# Nanobody variants against an RNA methyltransferase

The target is an RNA methyltransferase from the Bacteroidota/Chlorobiota group, possibly just one domain of it. Its site combines a helical surface, rich in long, charged side chains, with the edge of a neighbouring sheet.

Target sequence: MAYNNELVNRVRERLSIEDNMEVEEKKMFSGLSFLVNGKMCINISHDNLMCRYNAELEDEVSEKKGFLPMMMKGKQLKGYCYVEPSGFQKSDDFEYWIKICLDYNPSAKASKKKNTGSRLKKTKNRS

Starting nanobody (VHH): EVQLVESGGGLVKPGGSLRLSCAASGFTDDSYGEAWFRQAPGKEREFVSKIGQYFPPKYADSVKGRFTISRDNAKNSLYLQMNSLRAEDTAVYYCARYEVVSSKLSLIWGQGTLVTVSS

Predicted structure:
Amino acid sequence: MAYNNELVNRVRERLSIEDNMEVEEKKMFSGLSFLVNGKMCINISHDNLMCRYNAELEDEVSEKKGFLPMMMKGKQLKGYCYVEPSGFQKSDDFEYWIKICLDYNPSAKASKKKNTGSRLKKTKNRS
Amino acid sequence: EVQLVESGGGLVKPGGSLRLSCAASGFTDDSYGEAWFRQAPGKEREFVSKIGQYFPPKYADSVKGRFTISRDNAKNSLYLQMNSLRAEDTAVYYCARYEVVSSKLSLIWGQGTLVTVSS
């Protein structure tokens, strides 16, 4: 359970320059997530970024330096990736990853979790 | 506890200069970013300038080229050098510091210092 605090501070500082956004931070498994307007936007896991982006950009994103596909049950989960440090050391590269995450965020659905709006007879939703 | 205290405000003629200071105390972590805002009578508080560790300073268009933000980490102090002052720069100037409060990225504010630009 570790995440790079310098990378967290760098992302935190970058998000602080955005207006009209509510930013929350939550520890999740082995990383720290930044939730923007209640939706997971970007996470730091160890030394990597974990990015959530529009899956239609997959061809472009998968060609970026430091891209690592997120695998689930042996298959790539498009619209999510990890980015190794080599992919965001330069300011322009770091900005690229932050920007695509922020651009997608208004369209994102809330982080995976159980439906909390239960009704007496219909509370059967799952995360 | 945690405090931000502004100083250096006052009366100055158009074209003049002032340097605002903001002393921070009671904070235990490194700053996530610090800013100056201002509020003119009858108007909403507006962004002036911001500085952090990882990105170059940012300025509102209305002050770019005239104001310079800087920080002295040893003194835990934030500064705003204001040159070529104009009447429209008249406002209460607030120092602000970004902090995580109850998991939310929030601003902690100082009390403000008045700057009046007048003949």

All structures and binding effects here are computed rather than measured. Residues are numbered sequentially along each chain, not by an antibody scheme.

In the starting design, the binder's CDR2 loop lies against the target helix from N9 to I17. CDR3 pairs with the target strand from V23 to E25 and also reaches the helix, while Y32 of CDR1 rests on the target's R12. Each mutant is made from, and compared with, the parent sequence, meaning the best design so far.

Mutant 1. The replacement is L to T at position 105, in CDR3. Predicted outcome: loss of affinity. The binder's L105 nestles against the target's R12, S16 and V23, and its backbone hydrogen-bonds to that of V23. With T, the complex cannot be modelled reliably. A shorter, more polar side chain probably fills this space less well, and L105 stays.

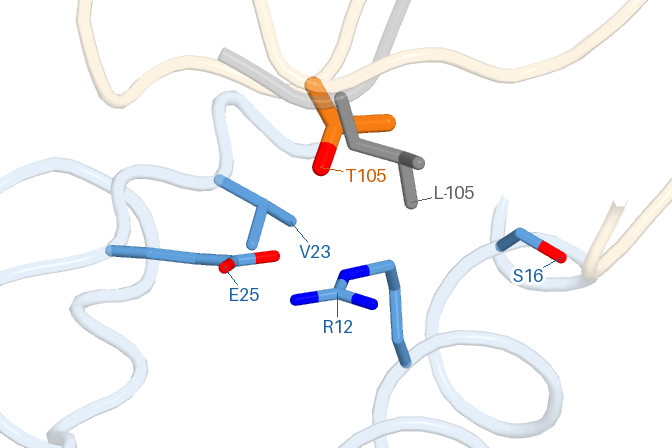
L to T at position 105, with the old side chain in gray, the new one in orange and target residues R12, S16, V23 and E25 in blue. These views use one predicted model apiece and draw its polar contacts as dashes; the text goes by what most predictions agree on, which may be fewer bonds.

Mutant 2. For K to S at position 50 together with Q to S at position 53, both in CDR2, the binding prediction is a loss. The binder's K50 hydrogen-bonds to the target's S16 and leans on I17, while Q53 makes a backbone hydrogen bond with the target's E13. The mutant has no dependable pose, and this pair alone cannot show which replacement is responsible. Neither is kept.

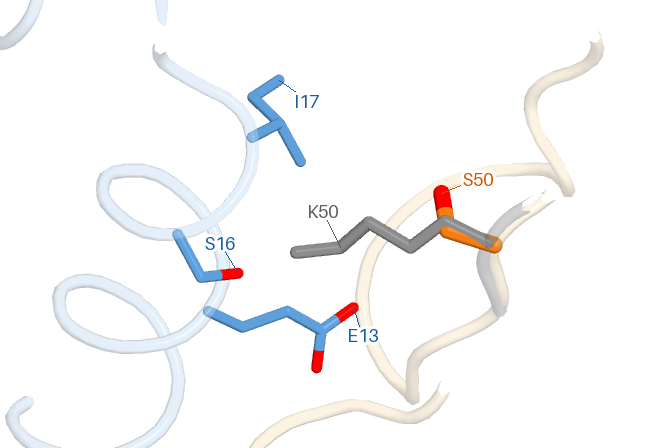
K to S at position 50 near target residues E13, S16 and I17, with the mutant laid onto the parent's pose.

Mutant 3. On its own, K to S at position 50 seems to hurt predicted binding. The binder's placement again becomes uncertain, even with Q53 intact. S can form hydrogen bonds, but it is probably too short to reach the target's S16 or lie along I17 as K does.

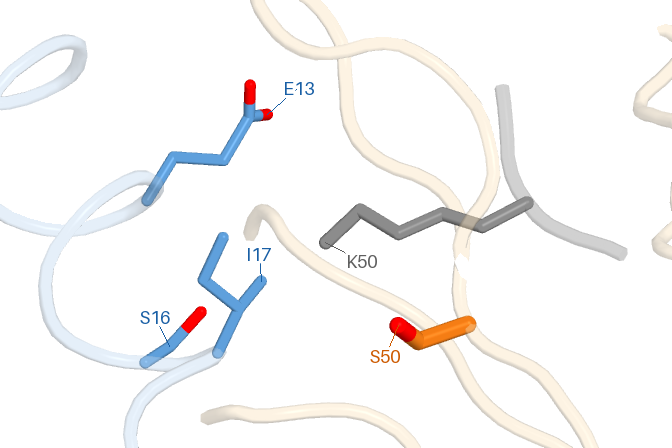
K to S at position 50, beside target residues E13, S16 and I17.

Mutant 4. Combining K to H at position 50 with G to Y at position 52 yields a binder expected to grip less firmly than the parent sequence. G52, also in CDR2, only grazes the target's E13. No trustworthy pose emerges, so the cause is open: H may miss the bond to the target's S16, Y may crowd the helix, or both.

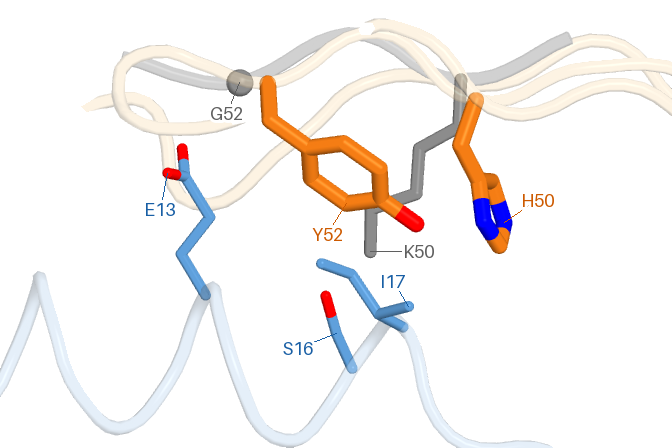
K to H at position 50 and G to Y at position 52, with target residues E13, S16 and I17.

Mutant 5. Set against the parent sequence, K to I at position 50 is predicted to bind worse. A hydrophobic side chain might seem a fair match for the target's I17, but it cannot hydrogen-bond to S16. The mutant finds no clear placement, which suggests that nonpolar contact alone does not stand in for K.

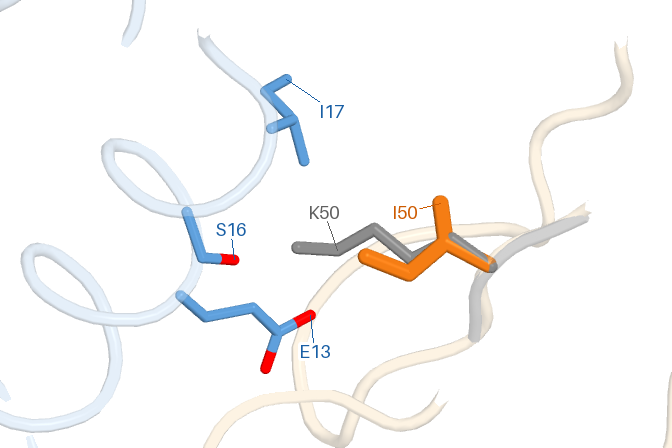
K to I at position 50, overlaid on the parent's pose near target residues E13, S16 and I17.

Mutant 6. With Q to D at position 53, the target is expected to find the binder a looser partner. Q53 bonds to the target's E13 through the backbone, so its side chain might look free to vary, yet the pose becomes unreliable with D. One plausible cause is repulsion between the new negative charge and E13.

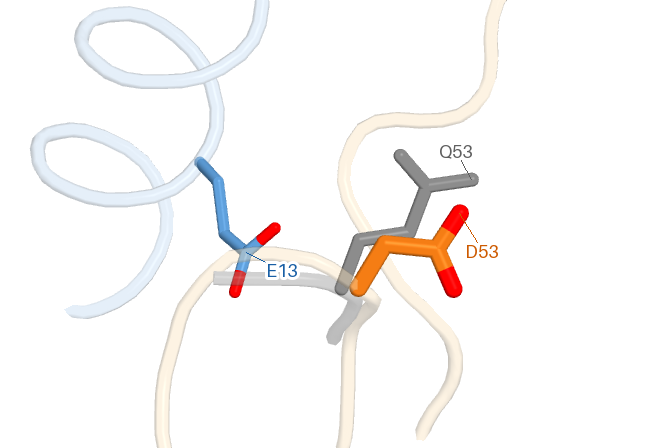
Q to D at position 53, laid onto the parent's pose beside target residue E13.

Mutant 7. The replacements are Y to L at position 54, in CDR2, and S to T at position 103, in CDR3. Predicted outcome: about the same affinity. In the parent sequence, Y54 covers the target's N9, R10 and E13 and makes a backbone hydrogen bond to E13, while S103 pairs backbone to backbone with the target's E25. The mutant docks differently. Its L54 meets the target's P69 and M71, and its T103 touches the target's F29 and M70, with a backbone hydrogen bond to Y82. The tie therefore does not show that the original site tolerates either replacement, and the parent sequence stays.

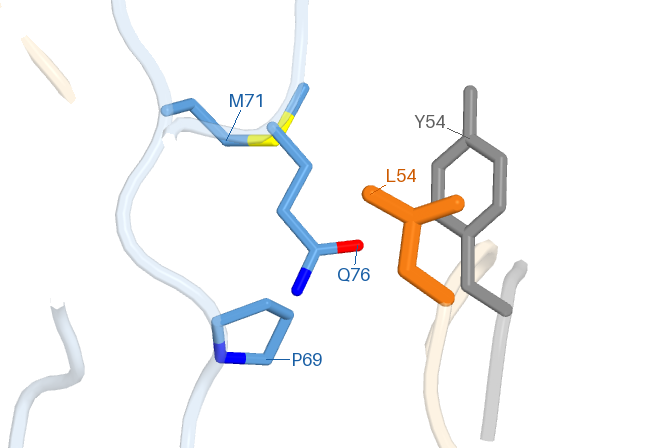
Y to L at position 54 near target residues P69, M71 and Q76, with the parent laid onto the mutant's pose.

Mutant 8. The computed verdict on Y to N at position 54 plus K to I at position 104 is a loss of binding. The binder's K104, in CDR3, lies against the target's E24, where a positive charge should be welcome. The pair removes both that charge and the broad ring on the helix. Either could matter, and there is no reliable structure to inspect.

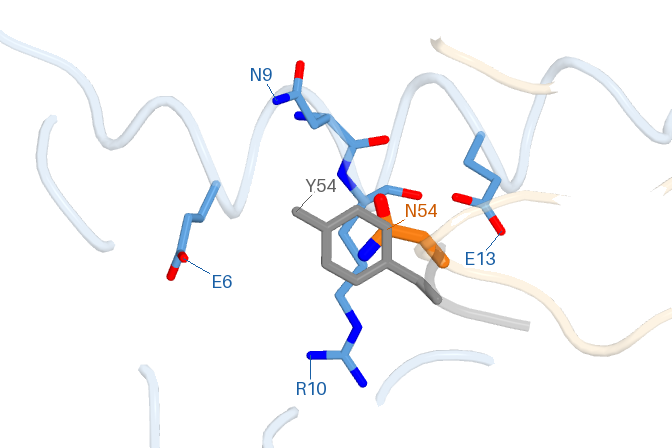
Y to N at position 54, placed in the parent's pose with target residues E6, N9, R10 and E13.

Mutant 9. Changing Y to K at position 54 and S to K at position 103 appears to weaken modelled binding. These positions adjoin the target's acidic E13 and E25, so K looks reasonable on charge alone. However, position 54 also faces the target's positive R10, and K lacks the flat surface of Y. With the pose unresolved, neither replacement can be singled out.

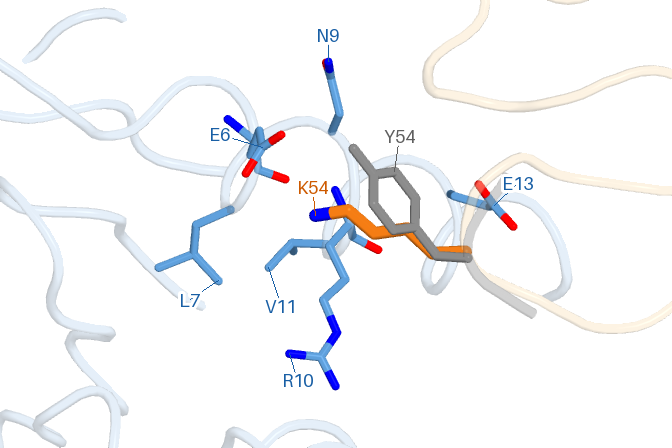
Y to K at position 54, overlaid on the parent's pose among target residues including E6, N9, R10 and E13.

Mutant 10. G to L at position 52 with F to L at position 55 gives a binder predicted to hold the target less firmly. The binder's F55, in CDR2, sits against the target's E13, R14 and F94 and has a backbone hydrogen bond to E13. The mutant cannot be placed with confidence. Losing the ring at 55 may thin the packing, while added bulk at 52 may distort the loop.

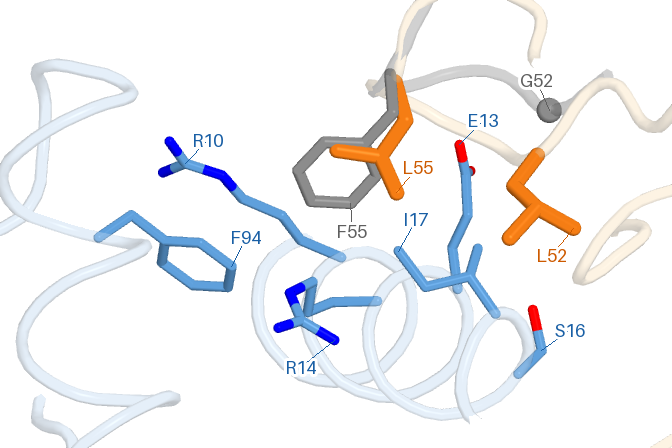
F to L at position 55 and G to L at position 52, laid onto the parent's pose with target residues R10, E13, R14, S16, I17 and F94.

Mutant 11. Compared with the parent sequence, F to D at position 55 plus V to Q at position 100 is computed to bind worse. V100, in CDR3, contacts the target's R12 and E25. Charged side chains like these have hydrocarbon stems that suit nonpolar partners, and both replacements give up such a partner. D could also repel the target's E13. No firm pose is available to check either idea.

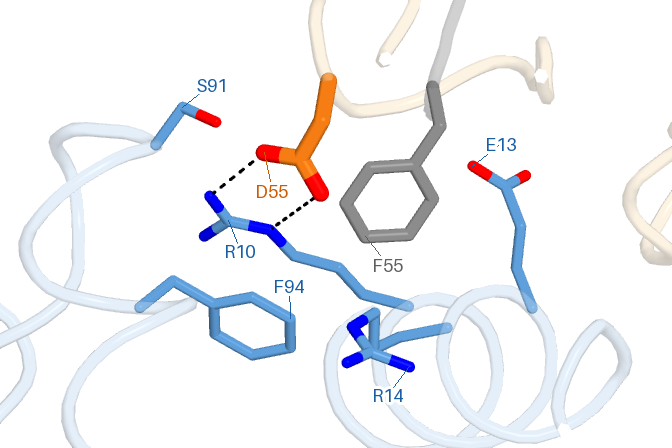
F to D at position 55, with target residues R10, E13, R14, S91 and F94.

Mutant 12. If G to Y at position 52 is introduced alone, the binder becomes a looser partner in the prediction. The slight contact between G52 and the target's E13 could suggest a gap to fill, but the ring leaves the binder without a clear pose. There may be too little room, or the loop may need the backbone freedom of G.

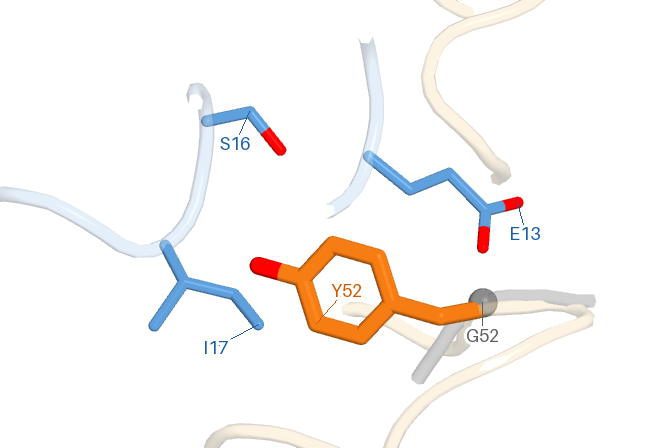
G to Y at position 52, beside target residues E13, S16 and I17.

Mutant 13. The replacement is K to T at position 50. Predicted outcome: lower affinity. T offers a hydroxyl and a methyl group, in principle suited to the target's S16 and I17, yet no convincing complex results. Like S, H and I, it probably lacks the reach or the steady positive charge of K.

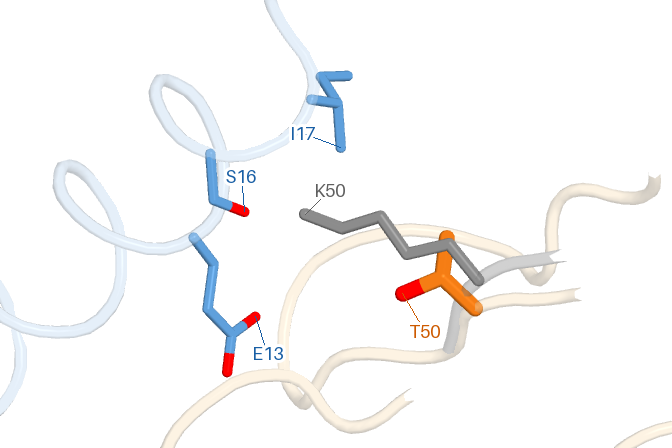
K to T at position 50, with target residues E13, S16 and I17.

Mutant 14. The binding prediction for Y to V at position 54 is a loss. This time the position changes alone, and that is enough to make the pose uncertain. Small, branched V presumably cannot span the target's N9, R10 and E13 as the ring does. That reading fits the mutants carrying L, N or K here, none of which clearly keeps the original pose.

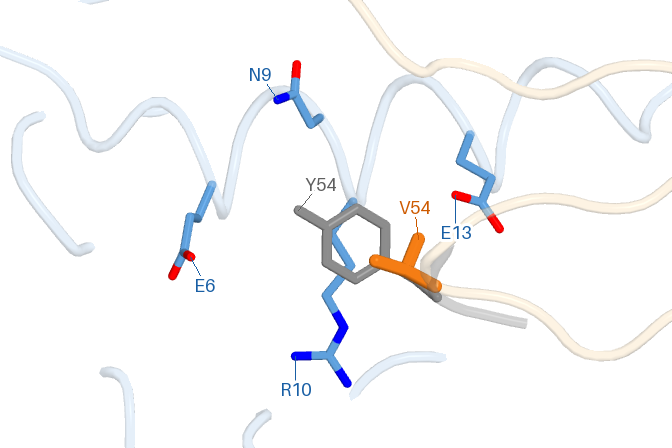
Y to V at position 54, laid onto the parent's pose near target residues E6, N9, R10 and E13.

Mutant 15. G to R at position 52 seems to hurt computed binding. R could in principle form a salt bridge with the target's E13, but no reliable structure supports one. As with Y and L, the likely difficulty is fitting a large side chain where G has none. The parent sequence is still the starting design.

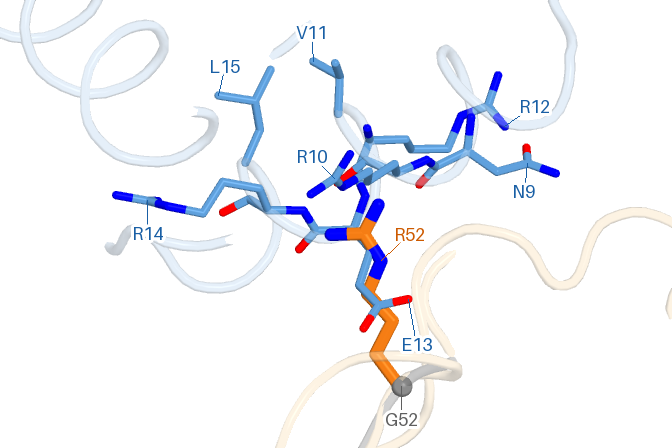
G to R at position 52, alongside the target helix from N9 to L15.

Mutant 16. K to R at position 58 with L to F at position 105 yields a binder predicted to grip far more firmly than the parent sequence. In CDR2, K58 hardly reaches the target's I17, whereas R58 settles against it. In CDR3, F105 keeps the contacts with the target's R12 and V23, including the backbone bond to V23. It gives up the target's S16 but adds L15, E25 and F34, and the binder's Y32 now touches S16. The larger ring appears to fill the space between helix and sheet more completely, though the gain belongs to the pair, since neither replacement is tested alone. Both enter the new parent sequence.

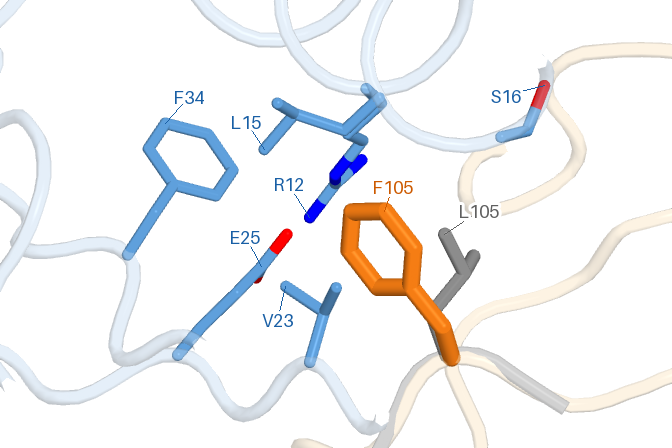
L to F at position 105, among target residues R12, L15, S16, V23, E25 and F34.

Mutant 17. Judged against this new parent sequence, Y to F at position 32, in CDR1, is predicted to bind better. Both rings rest on the target's R12 and S16, so the contacts do not explain the gain. F lacks only the hydroxyl, and one possibility is that this polar group is costly to bury there. The replacement is kept.

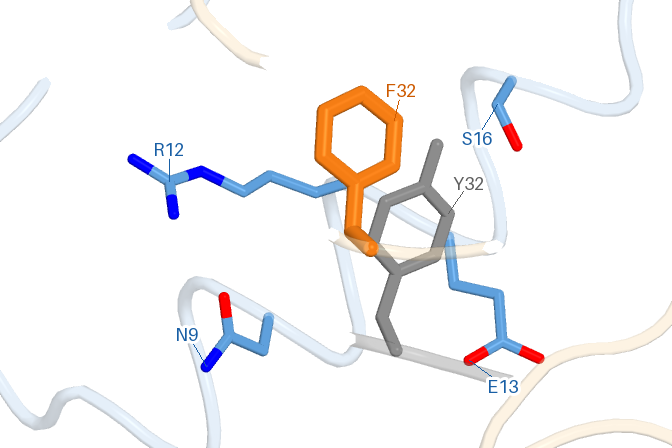
Y to F at position 32, with target residues N9, R12, E13 and S16.

The best design overall is mutant 17, which carries Y to F at position 32, K to R at position 58 and L to F at position 105. It is predicted to bind far better than the start, and its interface is modelled with confidence.

Final sequence: EVQLVESGGGLVKPGGSLRLSCAASGFTDDSFGEAWFRQAPGKEREFVSKIGQYFPPRYADSVKGRFTISRDNAKNSLYLQMNSLRAEDTAVYYCARYEVVSSKFSLIWGQGTLVTVSS

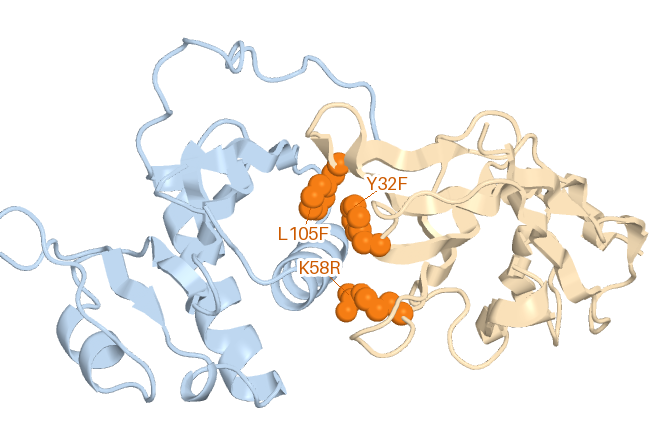
The whole final complex, with the target in pale blue, the binder in pale orange and the binder's changed side chains, F32, R58 and F105, as orange spheres.

So what does this target want from a binder? Although the site is rich in charge, the predictions favor aromatic rings on much of it. They prefer Y at position 54 across the target's N9, R10 and E13, and F at position 32 on the target's R12 and S16. The best design also puts F105 between helix and sheet and F55 against the target's R14 and F94, though the case for those two rings rests on paired replacements.

Long, basic side chains appear to suit the end of the helix, where the binder's K50 bonds to the target's S16 and its R58 lies on I17. Backbone hydrogen bonds complete the interface, linking binder positions 53 to 55 with the target's E13, and positions 103 and 105 with the target's E25 and V23. The binder's Y98, V100 and K104 add packing, but their individual worth is untested.

The predictions favor avoiding shorter side chains at position 50, bulk in place of G52, an acid at position 53 beside the target's E13, and small side chains at positions 54 and 105. They also give no support to adding a positive charge simply because an acidic target residue is near. The favored binder keeps CDR2 intact from position 50 to 55 and packs more fully around it.